Scientist: The target is the DNA G/T mismatch repair endonuclease: MTDVFTPEKRSWVMSRIRSKGTGIDIKMKEILTHTGIKFEMYPQIPGNPDFASRRLGITVFCDGDFWHGYDYRRGKIPKKQFWRNKIECNMERDLYVSGMLRSNGWSVLRFWEHDIDGNPDKCSGKIQRKIRERSARRGSKQSGRGSGRRAARHDSR

The starting binder is a nanobody, numbered sequentially along its chain: ELQLVESGGGLVQAGGSLTVSCAASGDISGITAMGWSRQAPGKERELVAEIYSSGSTYYADTVKGRFTISRDNAKNTLYLQMNSLKPEDTAMYYCAADKEDDYDDTEHWGQGTQVTVSG

Modelled complex:
């Protein structure tokens, strides 16, 4: 009576329920790949960011417009209280997670689904700036890498 | 509501020096980076220098050793000291600011100040 494909199909369904492997996550992976910086997808980091660079201390979240409150704040509110509570809980959790990660030394970048889909260059520009900022911090501490920046003196800041 | 106003551009001889300034006003809270970009006629806008809230700086290779970016936090003013100027430094110089923002981080830009290097 056991369906041969049941465990495999159940695993696939569970991955979609967690919203991992969504279209916006794949698109963000493409954006991050073009930076030339290695980002780990779905890292084991508190708060469950979708991507991180441990070397640069950057976390990235791809937030769905519906479940993370973009639509909700603009009046697109589900009729059932259960779904309203879920959205509000996500919004509160997002705020807490961003604060916690920042207090632990991470940069936190969050992107709305509609921006990832419709404004990828905007997303890329924001990511590139954060990469430059974090790289500058590391370069100022490492003489071998930072010495190539002849126009900036670390002690003149 | 964040406003950026550049000043200090002008005409200068090759080999000379010039300082351009950018006054930030309005909603200045949460600025994590400020910087200068430039655009010469017929060319793409290029990043020149950035300064971060940490105090770290970035310079484009074309200006390293000649340009110095600094920020006066008491006056909320960004500076770019340009020394040993060359005709190829001729451009409109734009101030930009980035704020710490989870989602809607729109780069804010000034109107620009013209720097012209003759000779």
């Amino acid at each position: 009576m056991t369906d041969v494909f049941t465990p495999e199909k159940r695993s696939w369904v569970m991955s979609r329920i967690r919203s991992k492997g969504t279209g916006i996550d794949i698109k963000m992976k493409e954006i991050l790949t073009h930076t030339g910086i290695k980002f780990e997808m779905y890292p084991q980091i508190p708060g469950n960011p979708d991507f991180a660079s441990r070397r640069l201390g950057i976390t990235v979240f791809c937030d769905g417009d519906f479940w993370h409150g973009y639509d909700y704040r603009r009046g697109k509110i589900p009729k059932k209280q259960f779904w309203r509570n879920k959205i509000e809980c996500n919004m509160e959790r997002d705020l807490y997670v961003s604060g916690m990660l920042r207090s632990n030394g991470w940069s936190v970048l969050r992107f709305w689904e509609h921006d990832i889909d419709g404004n990828p260059d905007k997303c890329s520009g924001k990511i590139q700036r954060k990469i430059r900022e974090r790289s500058a911090r590391r370069g100022s501490k490492q003489s071998g890498r930072g010495s190539g920046r002849r126009a900036a003196r670390h002690d003149s800041r | 509501e964040l406003q950026l106003v550049e000043s200090g551009g002008g005409l200068v001889q090759a080999g000379g020096s010039l300082t351009v300034s950018c006054a930030a006003s309005g909603d200045i809270s949460g600025i994590t980076a400020m910087g200068w970009s430039r655009q010469a006629p017929g060319k793409e806008r290029e990043l020149v220098a950035e300064i971060y809230s940490s105090g770290s700086t970035y310079y484009a290779d074309t200006v390293k050793g000649r340009f110095t970016i600094s920020r006066d936090n008491a006056k909320n003013t960004l500076y770019l000291q340009m020394n040993s100027l060359k005709p190829e430094d001729t451009a409109m110089y734009y101030c930009a600011a980035d704020k710490e923002d989870d989602y809607d981080d729109t780069e804010h830009w000034g109107q620009g100040t013209q720097v012209t290097v003759s000779g």

How does it sit?

Colleague: Every structure and outcome here is computed, not measured. The binder's acidic CDR3 loop meets the target's basic Arg102, Lys126 and Arg129, and its Tyr103 lies along a target strand. CDR2 and framework Leu47 cover the target helix around Arg132.

Scientist: What does T32N/D98E/D104I do? Binder Asp98 forms a salt bridge with target Arg129, while Thr32 and Asp104 have no regular partner.

Colleague: The mutant ranks higher and becomes the baseline. In a shifted pose, Glu98 keeps the salt bridge, Asn32 grazes target Lys130 and Glu133, and Ile104 rests against target Asp115 and Lys122. The added packing may help, but no mutation can be credited alone.

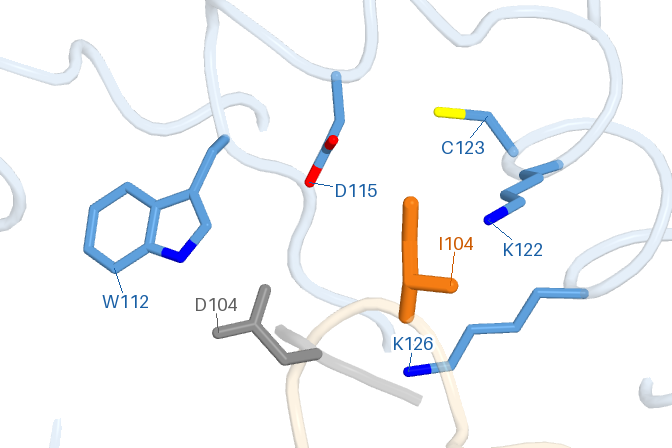
D104I is shown with the old side chain gray, the new one orange, and target residues including Asp115 and Lys122 blue. Throughout, dashed lines are the polar contacts of just the one model drawn; some don't hold up in repeat predictions, and the text doesn't count them.

Scientist: And E50W/Y103W/I104Y? Binder Glu50 pairs with target Arg129 and Arg132, and Ile104 has its new packing. Tyr103 hydrogen-bonds to target Asp63 and lies against Arg110, Phe111 and Trp112.

Colleague: That comes out far behind in the prediction, with no reliable placement. Lost salt bridges or crowding by larger rings could be responsible.

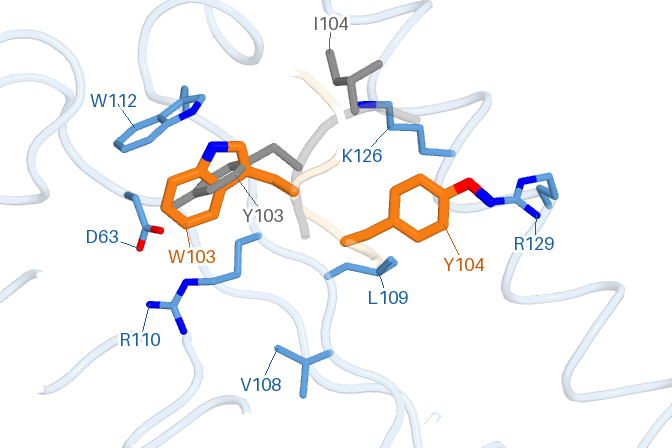
Y103W/I104Y is shown near target Asp63, Arg110 and Trp112.

Scientist: What about Y52V/D102W/Y103M? Besides Tyr103, this replaces binder Tyr52, which leans on target Arg132 and Glu133, and Asp102, which pairs with target Arg102 and bonds backbone to backbone with Arg110.

Colleague: It ranks far lower, and its pose is uncertain. Removing aromatic rings while putting bulk in place of a charge probably disturbs both helix and strand contacts.

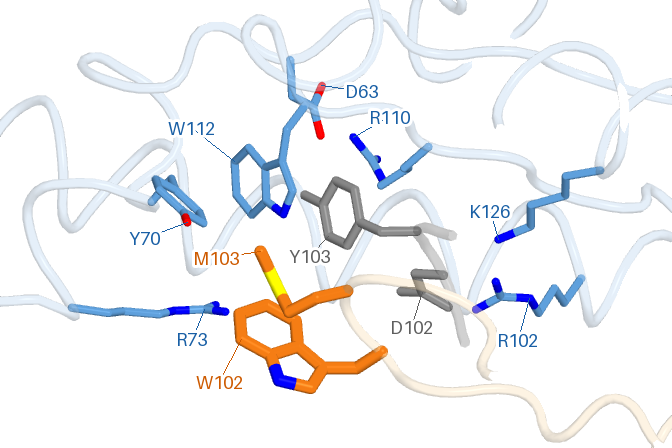
D102W/Y103M is laid onto the earlier pose, near target Asp63, Arg102 and Arg110.

Scientist: Suppose those tyrosines, on the target's helix and strand, change through Y52Q/Y103L?

Colleague: The pair is predicted to destabilize the complex greatly, leaving no dependable pose. Leucine is hydrophobic but lacks Tyr103's flat face and hydroxyl, though Gln52 may share the blame.

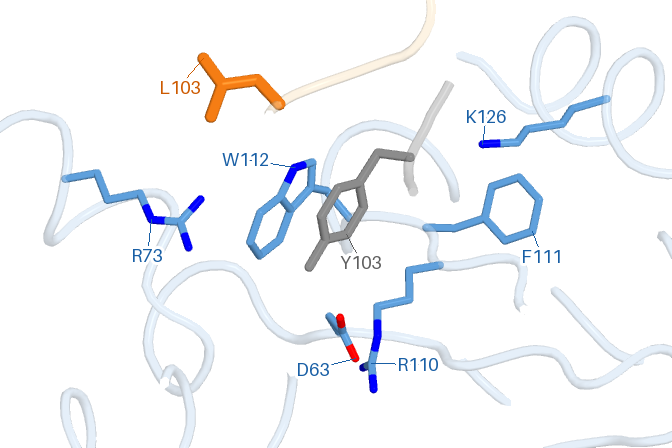
Y103L is laid onto the earlier pose, beside target Asp63, Phe111 and Trp112.

Scientist: How does Y52L fare alone, replacing the ring against target Arg132 and Glu133?

Colleague: It ranks lower. Leu52 finds no lasting contact, and the binder shifts: Leu47 and Glu50 leave target Arg132, and Ser56 leaves Ala136. Binder Glu100 picks up target Ser107 and Lys130, apparently without compensating. The ring seems to help seat CDR2 on the helix.

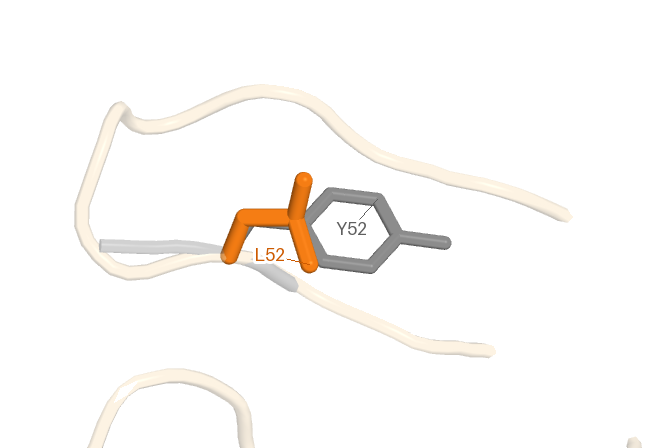
Y52L is shown with the old binder laid onto the new pose.

Scientist: What of D101W/Y103D? Both binder residues hydrogen-bond through their backbones to target Lys126, and Tyr103 also covers the strand.

Colleague: The mutant falls far behind in the prediction and has no trustworthy pose. Aspartate would give up the ring's packing and might repel target Asp63, but the tryptophan's effect can't be separated.

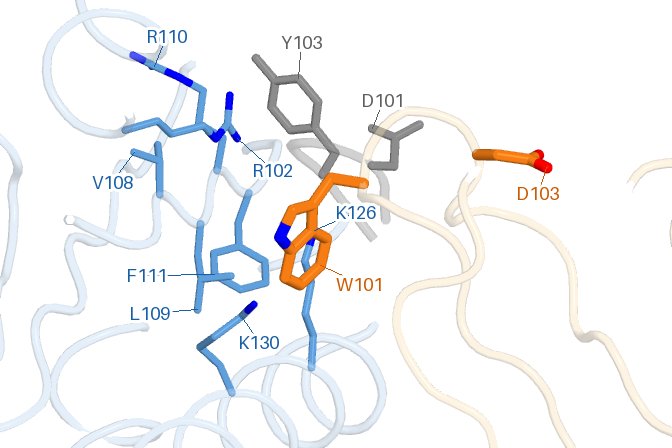
D101W/Y103D is laid onto the earlier pose, near target Arg110, Phe111 and Lys126.

Scientist: And N32E/S54W/S56D? Binder Asn32 grazes target Lys130 and Glu133, Ser54 just reaches Arg137, and Ser56 sits against Ala136.

Colleague: It ranks much lower, without a clear binding mode. The new acids may be unwelcome near target Glu133, or tryptophan may be too large.

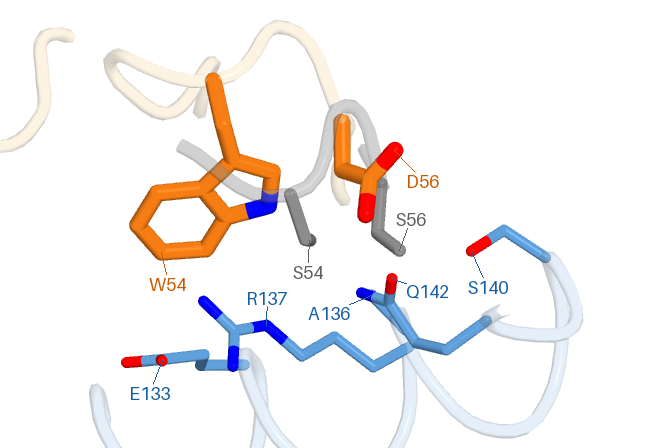
S54W/S56D is shown with target Glu133, Ala136 and Arg137.

Scientist: What happens with E50R/Y52R? Binder Glu50 pairs with target Arg129 and Arg132, and Tyr52 touches Arg132 and Glu133.

Colleague: These mutations are predicted to destabilize the complex severely, and no convincing pose emerges. Positive side chains facing an arginine-rich helix would plausibly turn attraction into repulsion.

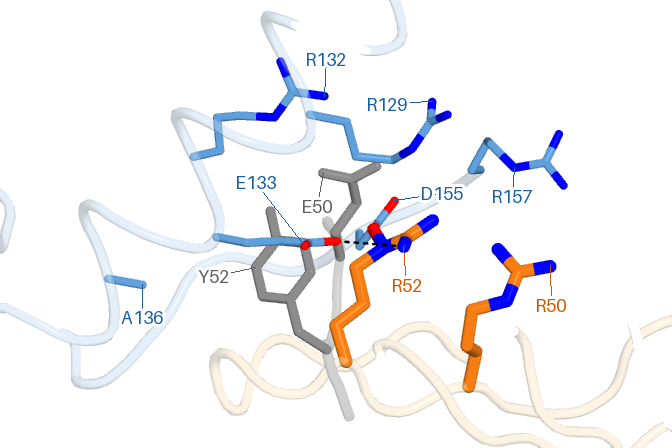
E50R/Y52R is shown with target Arg129, Arg132 and Glu133.

Scientist: How about Y52F/E98Y/E100D? Binder Tyr52 rests on that helix, Glu98 pairs with target Arg129, and Glu100 has no consistent contact.

Colleague: This comes out ahead in the prediction and is the new baseline. The pose shifts, with Phe52 spanning target Arg129, Arg132 and Glu133, Tyr98 lying against Arg129, and Asp100 pairing with Lys126. Binder Glu50 loses its bridge to Arg129, Asp102 loses target Arg102, and Ser56 loosens from Ala136. Aromatic rings pack well against arginine, which may outweigh those losses, though the mutations aren't separated.

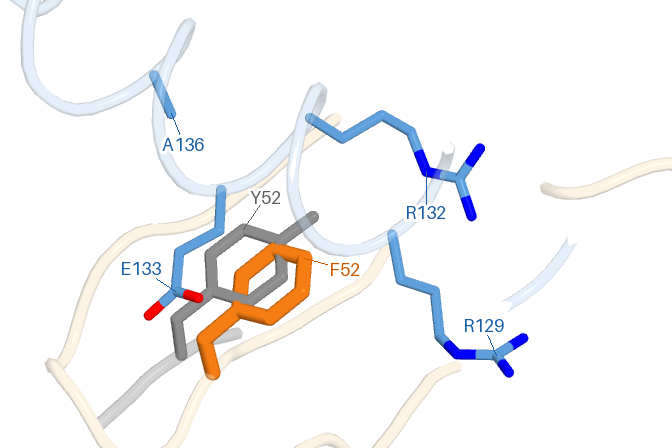
Y52F is shown with target Arg129, Arg132, Glu133 and Ala136.

Scientist: Then what does F52N do to the binder's contact with target Arg129, Arg132 and Glu133?

Colleague: The mutant ranks far lower. The pose moves, and Asn52 only brushes Glu133. Together with the leucine result, this suggests the site needs a broad aromatic face.

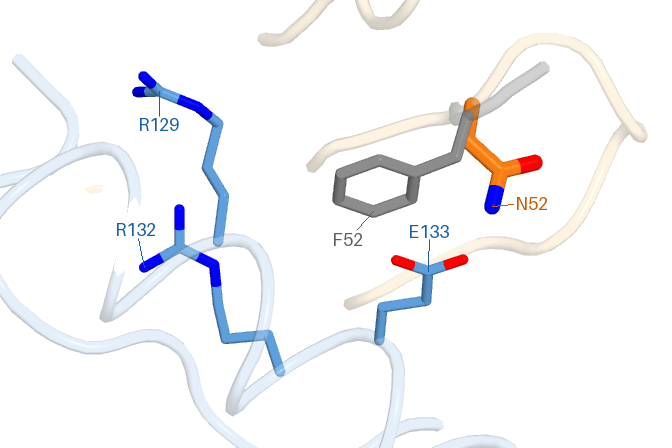
F52N is shown beside target Arg129, Arg132 and Glu133.

Scientist: And E50D/S54A? In this baseline, binder Glu50 pairs with target Arg132, and Ser54 hydrogen-bonds to Glu133.

Colleague: It comes out behind in the prediction. Asp50 keeps the salt bridge, but Ala54 has no hydroxyl and loses contact. That missing bond is a likely cause, although the shorter acid could also contribute.

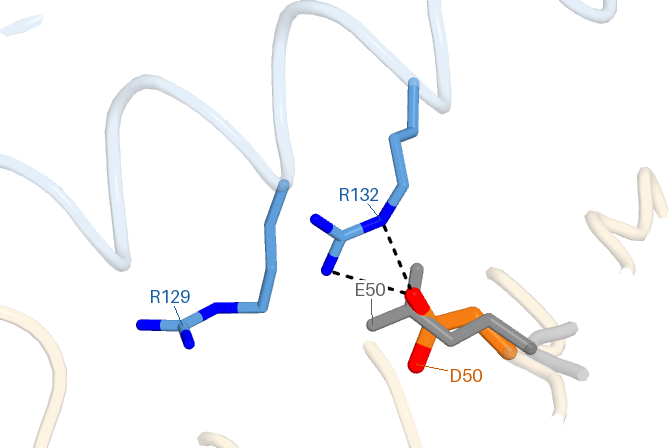
E50D is shown with target Arg129 and Arg132.

Scientist: What about N32T? Binder Asn32, in CDR1, now has no persistent target contact.

Colleague: The ranking is essentially unchanged, so the baseline keeps Asn32. Threonine finds no partner either, which fits a position outside the interface.

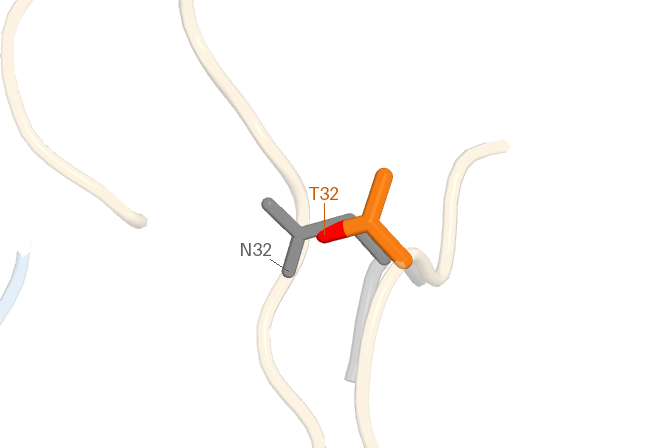
N32T is shown with no target residue close enough to draw.

Scientist: How does S56Q/I104D do? Binder Ser56 skims target Glu133, Ala136 and Arg137, while Ile104 rests on Phe111, Asp115 and Lys122.

Colleague: It is predicted to stabilize the complex, and both mutations carry forward. Gln56 settles against Ala136 and Arg137, and Asp104's backbone bonds to target Lys126. Binder Asp100 gains packing with Lys126 and a bridge to Arg129, and Asp102 regains target Arg102, while binder Asp101, Tyr103 and Asp105 let go of Lys126. Glutamine's reach or the rearranged charge pairs could explain the gain.

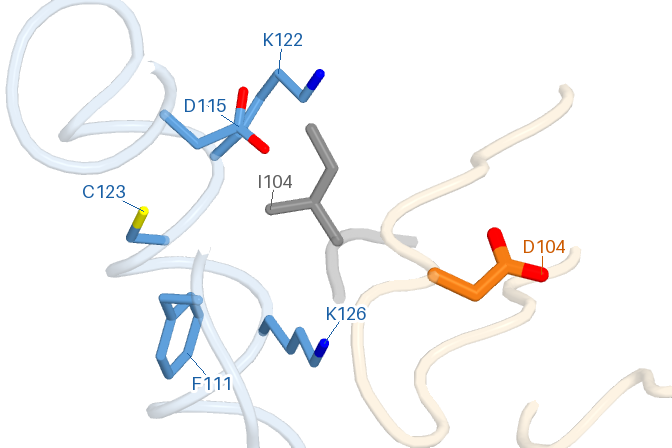
I104D is shown with target Phe111, Asp115, Lys122 and Lys126.

Scientist: And F52T/Q56S/Y98D? Binder Phe52 and Tyr98 both touch target Arg129, and Gln56 meets Ala136 and Arg137.

Colleague: That ranks far lower and can't be placed reliably. Each side chain shrinks, probably stripping packing from along the helix.

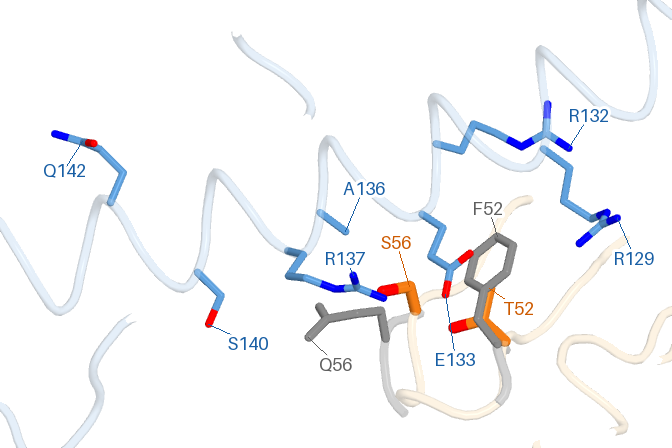
F52T/Q56S is shown with target Arg129, Arg132, Ala136 and Arg137.

Scientist: What of G30R/N32T/F52Y? Binder Gly30 and Asn32 have no stable contacts, and Phe52 spans target Arg129, Arg132 and Glu133.

Colleague: The prediction puts it far behind. Tyr52 keeps Arg132 and Glu133 but misses Arg129, and neither Arg30 nor Thr32 engages. Binder Ser54 loses its bond to Glu133, and Asp105 moves away from target Asp115 and replaces Asp100 as Arg129's partner. The added hydroxyl may disturb the helix contacts, or Arg30 may act indirectly.

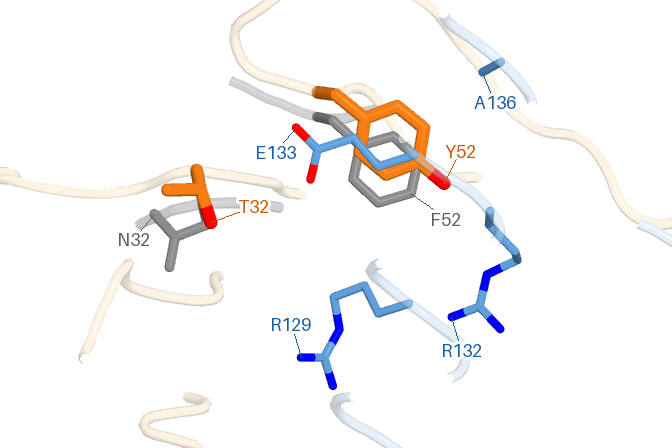
N32T/F52Y is shown with target Arg129, Arg132 and Glu133.

Scientist: What does Y98D do alone, where the binder's ring lies against target Arg129?

Colleague: It is predicted to destabilize the complex sharply, with no credible pose. Aspartate pairs with Arg129 in the starting design, so context seems to matter. With binder Asp100 now serving that arginine, a ring may be more useful than another acid.

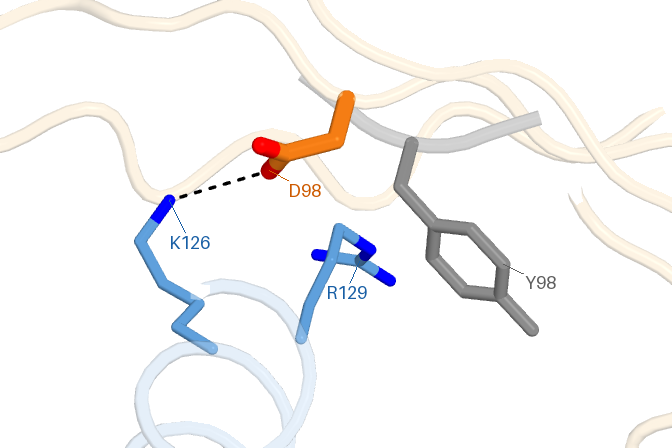
Y98D is shown with target Lys126 and Arg129.

Scientist: And N32T on the present baseline, where binder Asn32 still has no regular partner?

Colleague: Here it ranks higher and is kept. Thr32 makes no steady contact, though binder Gln56 gains packing against target Glu133. The contacts don't explain why it helps only now. The result does point toward G30R, F52Y or the combination as the trouble in the earlier triple mutant.

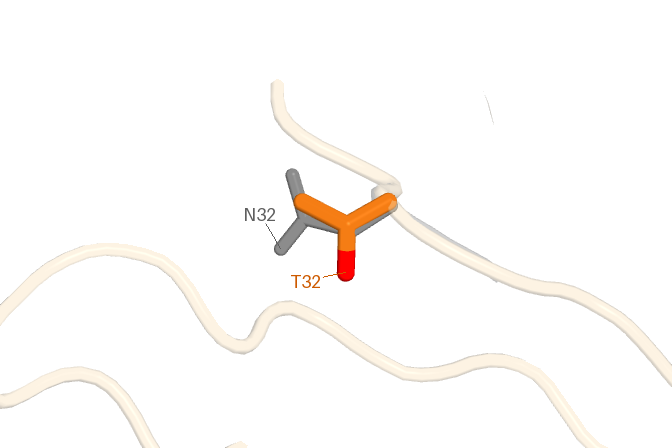
N32T is shown, with no target residue near enough to appear.

Scientist: Which design is best overall?

Colleague: That mutant, with this sequence: ELQLVESGGGLVQAGGSLTVSCAASGDISGITAMGWSRQAPGKERELVAEIFSSGQTYYADTVKGRFTISRDNAKNTLYLQMNSLKPEDTAMYYCAAYKDDDYDDTEHWGQGTQVTVSG

It ranks far higher than the start, and its predicted interface is confident. Positions 32 and 104 are back to their original residues, leaving Y52F/S56Q/D98Y/E100D as the net change.

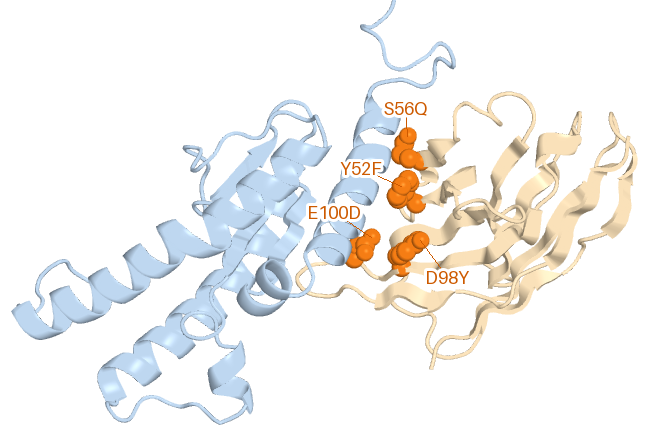
The final complex has the target pale blue, the binder pale orange, and side chains that differ from the start as orange spheres.

Scientist: So what does this target want from a binder?

Colleague: The predictions favor aromatic rings against its arginines, with acids around them. On the target helix, that means binder Phe52 and Tyr98 at Arg129, the choices best supported by single mutations. Binder Leu47, Tyr58 and acidic Glu50 meet target Arg132, Ser54 offers a hydroxyl to Glu133, and the longer, polar Gln56 reaches Ala136 and the backbone of Arg137.

In CDR3, they favor Asp100 and Asp102 facing target Arg129 and Arg102, backbone bonds to Lys126, and Tyr103 lying on the strand and bonding to target Asp63. Every mutant replacing Tyr103 ranks far lower, though each carries other mutations too.

They disfavor nonaromatic residues at binder position 52, and aspartate at 98 in the later setting. Less certainly, since the mutations come in groups, they argue against arginines facing the basic helix and tryptophans in place of small or acidic interface residues.